Q: How does a nanobody grip a largely helical surface where hydrophobic side chains lie among charged and polar ones? The target is the bacterial mRNA interferase YafQ.

The target sequence is: MLRITYHNRFKKDFKKAKSRGLNMSHLNEVITMLAEEQPLPAKYREHSLTGNYKGFLECHVEPDWLLIYERRSDELILLLYRTGTHSDLF

The starting nanobody is: EVQLLESGGGEVQPGGSLRLSCAASGFTFRAATMSWYRQAPGKQREWVSEIFVIDDTFYAESVKGRFTISRDNAKNTLYLQMSSLRAEDTAVYYCAKERPTYGPRREFHWGQGTLVTVKP

In silico complex, binder last:
């Protein structure tokens, strides 16, 4: 199981998502799958990012609710970097 | 299987302190939203406090400044430090783990509860 860590930006994004009334249980479910190193189901559309987020992965907690993270399985680290809508993050 | 086991309840005088513990197993504790609820005799179960994956904590207004939620991820244990206890804090206290849901209401796995009695 990967050790869950988070960036200060993720902490702010999390509070914003919660204040908007997003269902945080869905985010917890995705984080659990990532930390347990389970393959994400296809509906989450995990993929690599480019540009300003080069080196990070993205998945869709919901269609317009993104999670940006880095997974270092060799180091047993899951870094949660950003979360929010497409317009929040790009 | 999710298991939640509360302990630390008891009888205390007004102004006293207690620390509740909840031993958790059967899920990835670090990634869960964990909460405390309480139920006084003849009343509905009410939310007390919760802690999120980012370790942010939140409190019902009635307990703010007197109660502190925390967790030890190495021991899979949730805590509620209660101080300045009052008679209205008398209740059965429940540990709760949020379930993933797609309905209109939050759902939880519940512990068995631990009784806190504040006596004059």
């Amino acid at each position: 199981m990967l050790r869950i860590t988070y960036h200060n930006r993720f902490k702010k994004d999390f509070k914003k998502a919660k204040s908007r009334g997003l269902n945080m249980s869905h985010l917890n479910e995705v984080i659990t799958m990532l930390a347990e190193e389970q393959p994400l189901p296809a509906k989450y559309r995990e993929h690599s990012l480019t540009g300003n987020y080069k080196g990070f992965l993205e998945c869709h907690v919901e269609p317009d609710w993104l999670l940006i993270y880095e997974r270092r399985s060799d180091e047993l680290i899951l870094l949660l970097y950003r979360t929010g809508t497409h317009s929040d993050l790009f | 299987e999710v298991q939640l086991l509360e302990s630390g309840g008891g009888e205390v005088q007004p102004g006293g302190s207690l620390r509740l513990s909840c031993a958790a197993s059967g899920f990835t504790f670090r990634a869960a939203t964990m909460s405390w609820y309480r139920q006084a005799p003849g009343k509905q179960r009410e939310w007390v406090s919760e802690i999120f994956v980012i370790d942010d904590t939140f409190y019902a207004e009635s307990v703010k400044g007197r109660f502190t939620i925390s967790r030890d991820n190495a021991k899979n244990t949730l805590y509620l430090q209660m101080s300045s206890l009052r008679a209205e804090d008398t209740a059965v206290y429940y540990c709760a783990k949020e379930r993933p849901t797609y309905g209109p209401r939050r759902e939880f796995h519940w512990g068995q509860g631990t009784l806190v009695t504040v006596k004059p």

A: It has to cover nonpolar groups without stranding polar ones away from water. All structures and binding effects here come from a computer model's assessment of the interface, not from measurement. Numbering is sequential along each chain and follows no antibody scheme.

At the start, the binder's CDR1 lies against target Met1, Ile4 and Thr32 and hydrogen-bonds to Asn28 and Glu36. CDR2 covers target Tyr6, Phe10, Phe14 and nearby lysines, while CDR3 meets the polar Asn23, Ser25, His26 and Glu29. Each mutant is made from the baseline, the best nanobody so far.

Q: What does T101F do in CDR3?

A: It is predicted to impair binding severely. Binder Thr101 makes backbone hydrogen bonds with target Asn23, Ser25 and His26, but with phenylalanine the model cannot place the nanobody reliably. The ring may be too large to let the backbone approach so closely.

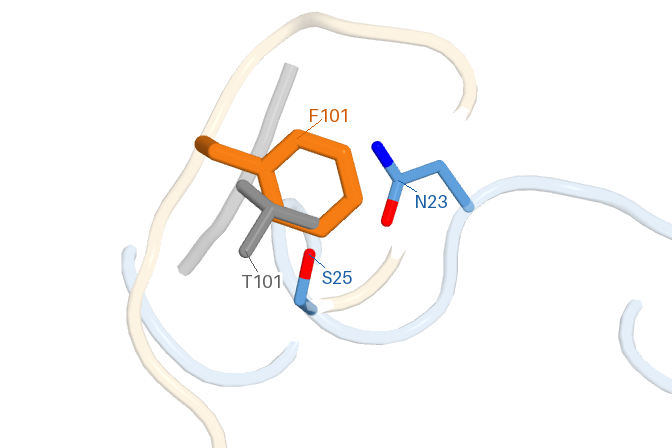
T101F is shown near target Asn23 and Ser25, with the old side chain gray, the new one orange and target residues blue. These views use one predicted model apiece and draw its polar contacts as dashes; the discussion ignores those that don't recur across predictions.

Q: And V53I, in CDR2?

A: Predicted affinity increases greatly, and this mutant becomes the baseline. Binder Val53 rests against target Phe14, and isoleucine keeps that partner, so the contacts alone do not explain the gain. Plausibly, the extra carbon fills hydrophobic space more fully while preserving valine's beta-branched shape.

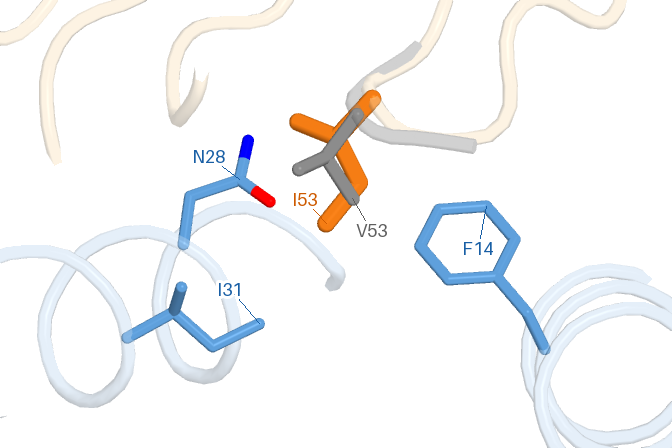
V53I is shown with target Phe14, Asn28 and Ile31.

Q: With Ile53 in the binder, how does T101L fare?

A: The calculation strongly disfavors it. The threonine's backbone bonds to target Asn23, Ser25 and His26 give way to a complex too uncertain to interpret. Leucine is not aromatic, which suggests that bulk is the difficulty it shares with phenylalanine.

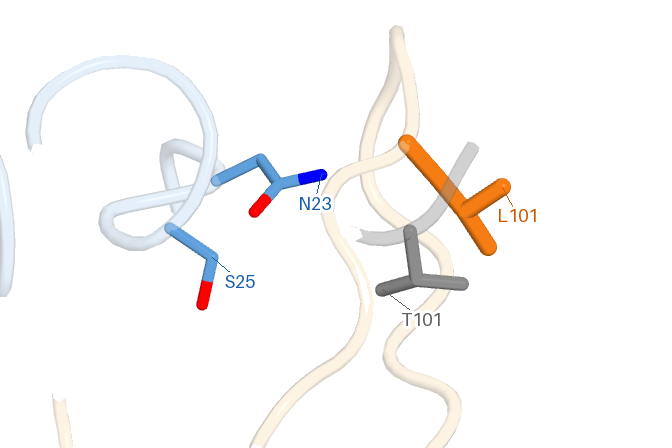
T101L is shown beside target Asn23 and Ser25.

Q: What about T101V?

A: This mutant is expected to be a much weaker binder. The backbone bond to target Asn23 survives, but those to Ser25 and His26 disappear, as does the hydrogen bond from binder Tyr102 to target Glu29. Valine is about threonine's size, with a methyl replacing the hydroxyl. That methyl may sit poorly in such polar surroundings and displace the loop.

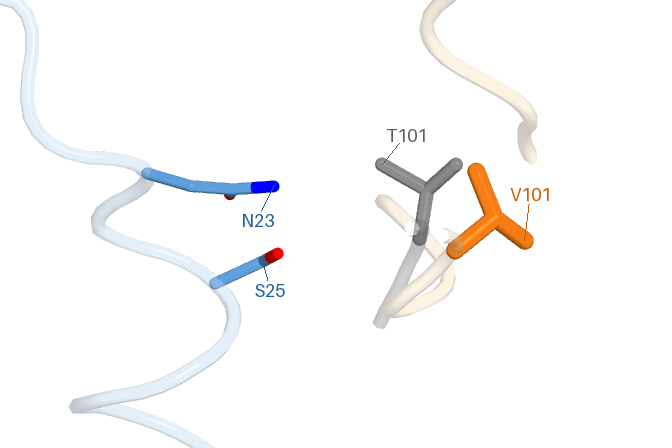
T101V appears with target Asn23 and Ser25.

Q: What happens with R99Y, in the same loop?

A: Predicted affinity decreases sharply. Binder Arg99 only grazes target Ser25, and so does tyrosine. However, binder Thr101 loses its backbone bond to Ser25, and binder Tyr102 its bond to target Glu29. Arginine may therefore help hold CDR3 in shape despite having little contact of its own.

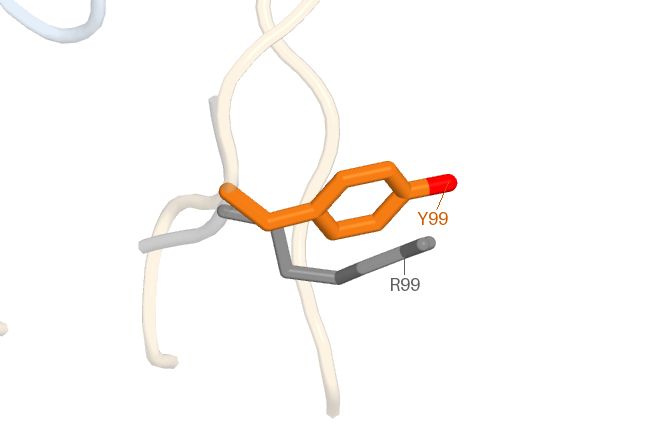
R99Y is shown with no target residue close enough to draw.

Q: How does A31L do in CDR1?

A: It is far less likely to bind, by the model. Binder Ala31 sits against Thr32 on a target helix, and leucine yields no dependable bound arrangement. A space that suits a methyl group probably cannot take a branched chain of four carbons.

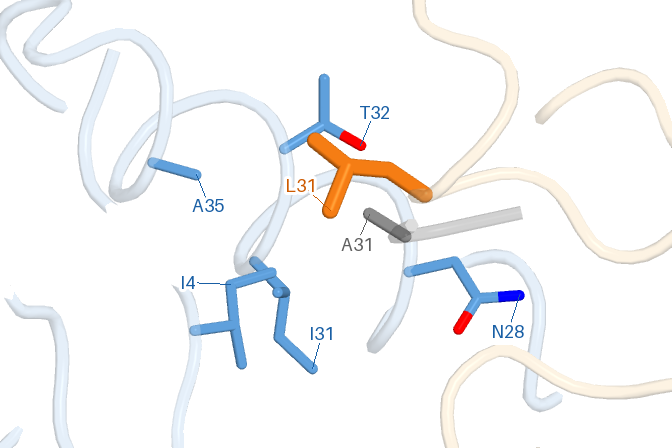
A31L is shown among target Ile4, Asn28, Ile31, Thr32 and Ala35.

Q: What is the effect of I54V in CDR2?

A: It is predicted to impair binding. Binder Ile54 touches target Tyr6, Phe10, Lys11, Phe14 and Lys15, with a backbone hydrogen bond to Tyr6. Valine retains all of this except the Lys15 contact. Lysine's long carbon stem offers nonpolar surface, and losing it apparently costs more than a new hydrogen bond from binder Asp55 to target Tyr6 repays.

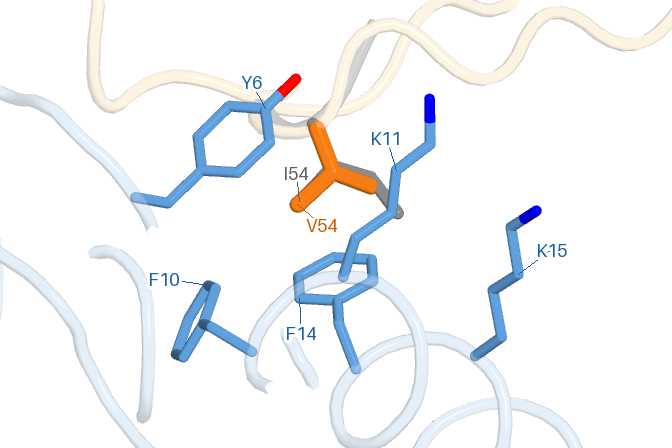
I54V is shown with target Tyr6, Phe10, Lys11, Phe14 and Lys15.

Q: And P100H, in CDR3?

A: Predicted binding is about the same, so the baseline keeps proline. Binder Pro100 lies against target Glu29, while histidine also reaches Ser25 and His26. Elsewhere, binder Arg30 gains contact with target Tyr6, but binder Tyr102 loses its hydrogen bond to Glu29. The gains and the loss may cancel.

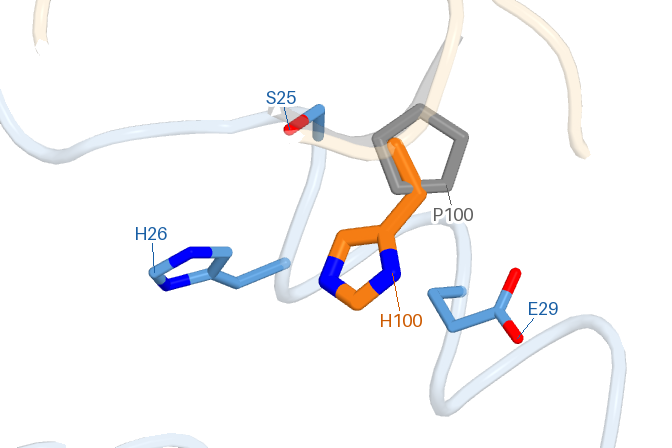
P100H appears beside target Ser25, His26 and Glu29.

Q: What does the model make of T101A?

A: It shows no real preference, and threonine stays. Alanine preserves the backbone bonds to target Asn23, Ser25 and His26, so the threonine hydroxyl seems dispensable. Taken with valine, leucine and phenylalanine, this suggests that the backbone does the work, provided the side chain is tiny, or small and polar.

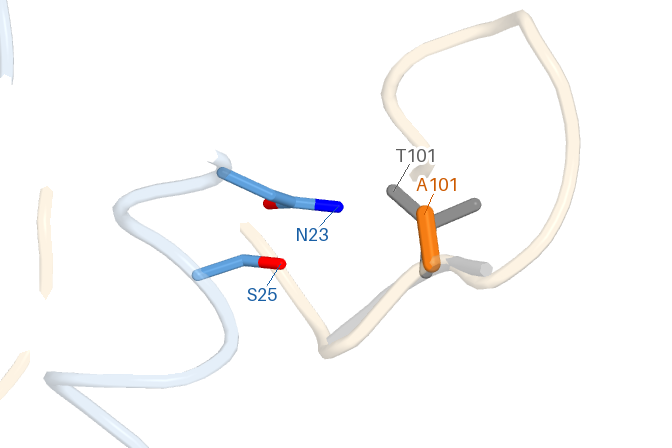
T101A is shown next to target Asn23 and Ser25.

Q: How about D56E in CDR2?

A: Predicted affinity is essentially unchanged, and the mutation is not kept. In the baseline, binder Asp56 forms a salt bridge with target Lys15, whereas glutamate simply touches that lysine. The ion pair may be worth little, as is common where water competes for the charges.

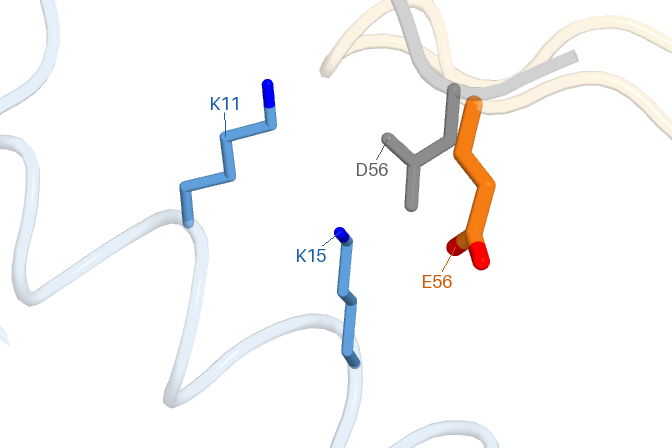
D56E is shown with target Lys11 and Lys15.

Q: What comes of A31F?

A: It is heavily disfavored by the calculation. Where alanine fits against target Thr32, phenylalanine leaves the model without a trustworthy placement for the binder. As with leucine, crowding against the helix is the likely cause.

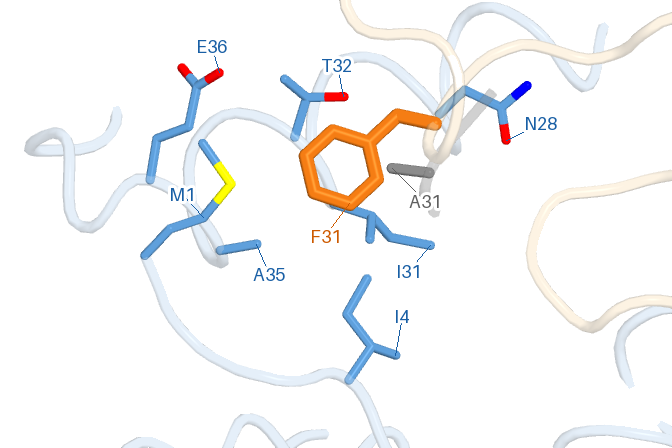
A31F appears among target Met1, Ile4, Asn28, Ile31, Thr32, Ala35 and Glu36.

Q: And E98R, in CDR3?

A: A much weaker binder is expected. Binder Glu98 contacts target Ser25, and the arginine mutant has no reliable docked structure to compare. The mutation both reverses the charge and lengthens the side chain, so either could be responsible.

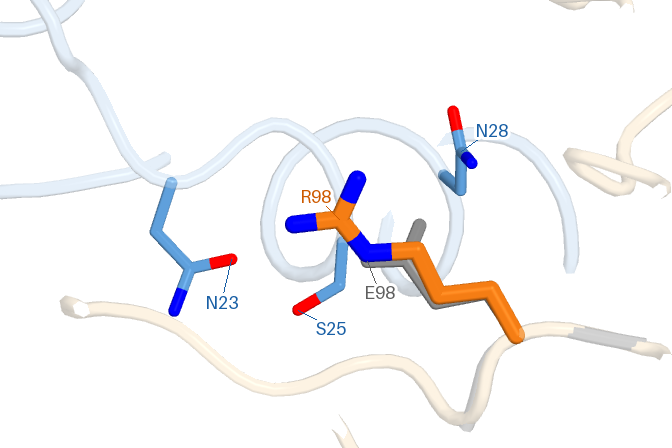
E98R is laid onto the baseline's pose, near target Asn23, Ser25 and Asn28.

Q: What does I54F do?

A: It is predicted to impair binding greatly. Isoleucine nestles among target Tyr6, Phe10, Lys11, Phe14 and Lys15, but with phenylalanine the model settles on no convincing complex. Aromatic neighbors do not guarantee room for another ring. Since valine also falls short, this spot seems to select for size and shape as well as hydrophobicity.

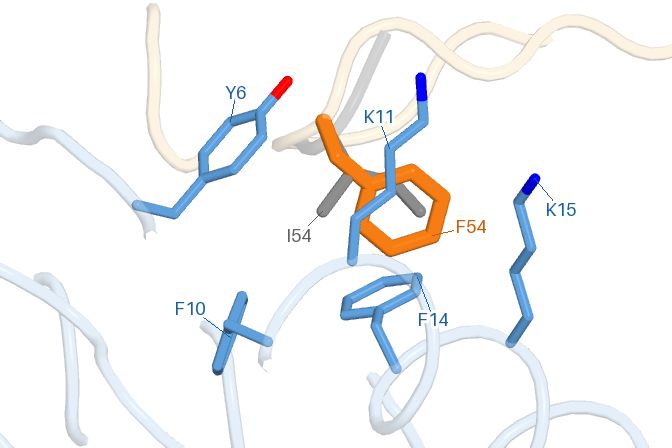
I54F is laid onto the baseline's pose, with target Tyr6, Phe10, Lys11, Phe14 and Lys15.

Q: How does F52N fare, also in CDR2?

A: The calculation favors it, and it joins V53I in a new baseline. Binder Phe52 contacts target Phe14 and Lys18, while asparagine touches only Phe14. Contacts shift elsewhere too. Binder Ile54 gives up its packing and backbone hydrogen bond with target Tyr6, binder Arg30 gains both, and binder Ala31 now reaches target Ile31. The smaller residue may let the nanobody settle with CDR1 closer to the target, which would make the benefit indirect.

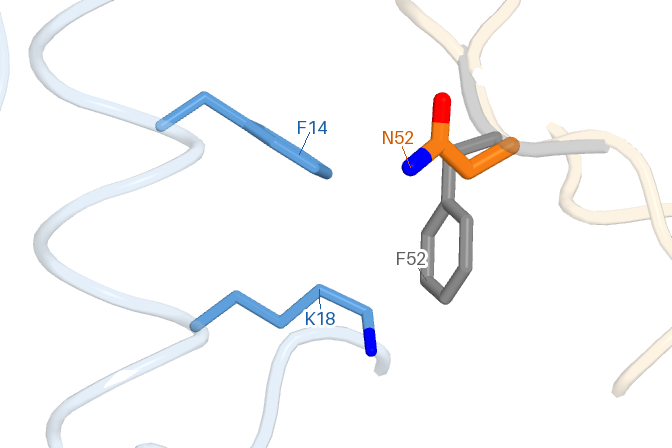
F52N is shown beside target Phe14 and Lys18.

Q: From that baseline, what about N52Q?

A: Predicted affinity holds about level, so asparagine remains. Glutamine keeps the contact with target Phe14 and extends to Lys18, as phenylalanine does. Touching Lys18 thus seems to matter little in itself, and either amide serves here.

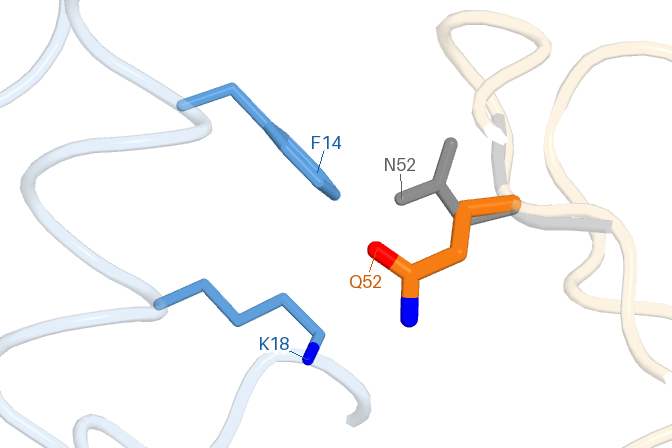
N52Q appears with target Phe14 and Lys18.

Q: What happens with A31I?

A: By the model, this mutant is much less likely to bind. The new isoleucine keeps alanine's contacts with target Ile31 and Thr32 and adds target Ile4, while binder Ile54 regains contact with target Tyr6. But binder Arg30 loses its packing against Ile4 and Tyr6, along with its backbone bond to Tyr6. The larger side chain appears to lever its neighbor off the target.

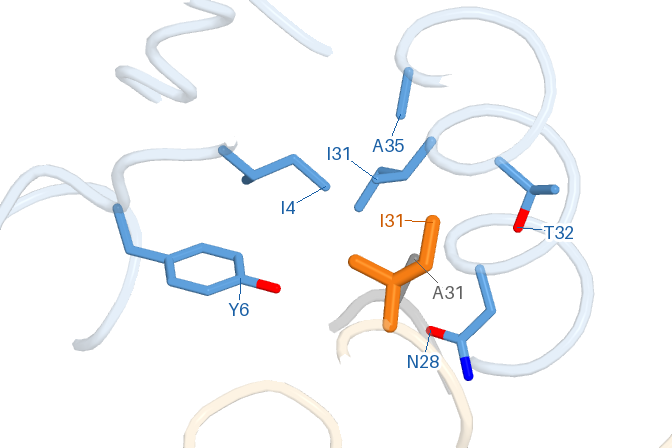
The binder mutation A31I is shown among target Ile4, Tyr6, Neighboring Asn28, Ile31, Thr32 and Ala35.

Q: Which design ranks highest overall?

A: V53I/F52N, which has a confidently modelled interface and is expected to be a far stronger binder than the starting nanobody.

Its sequence is: EVQLLESGGGEVQPGGSLRLSCAASGFTFRAATMSWYRQAPGKQREWVSEINIIDDTFYAESVKGRFTISRDNAKNTLYLQMSSLRAEDTAVYYCAKERPTYGPRREFHWGQGTLVTVKP

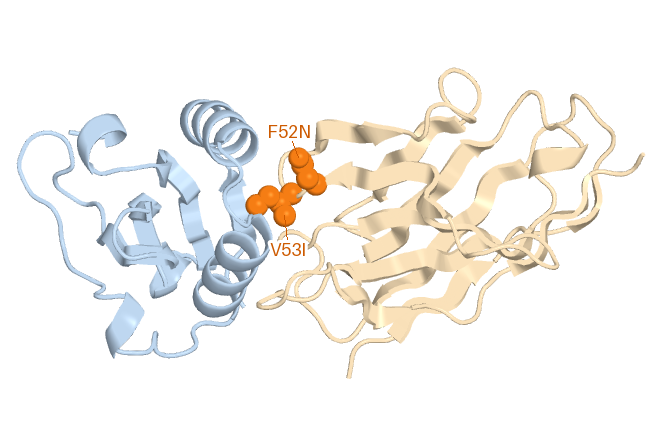
The whole complex is shown with the target pale blue, the binder pale orange and the V53I/F52N side chains as orange spheres.

Q: So what does this target want from a binder?

A: The predictions favor isoleucine at binder positions 53 and 54, together covering target Tyr6, Phe10 and Phe14 and reaching Asn28, Lys11 and Lys15. Beside them, position 52 does better with an amide than with phenylalanine.

In CDR1, they favor alanine at 31, apparently leaving binder Arg30 room to meet target Ile4 and Tyr6. Binder Thr28 and Thr33 hydrogen-bond to target Glu36 and Asn28, though no mutant tests them. In CDR3, they favor threonine or alanine at 101, with its backbone bonded to target Asn23, Ser25 and His26, and keeping binder Glu98 and Arg99. Histidine at 100 and glutamate at 56 are tolerated without predicted gain.

The model argues against bulky residues at binder position 31, valine or larger hydrophobic residues at 101, valine or phenylalanine at 54, arginine at 98 and tyrosine at 99. It prefers closely fitted aliphatic side chains on the aromatic patch, and small ones where the binder's loops run close to the target.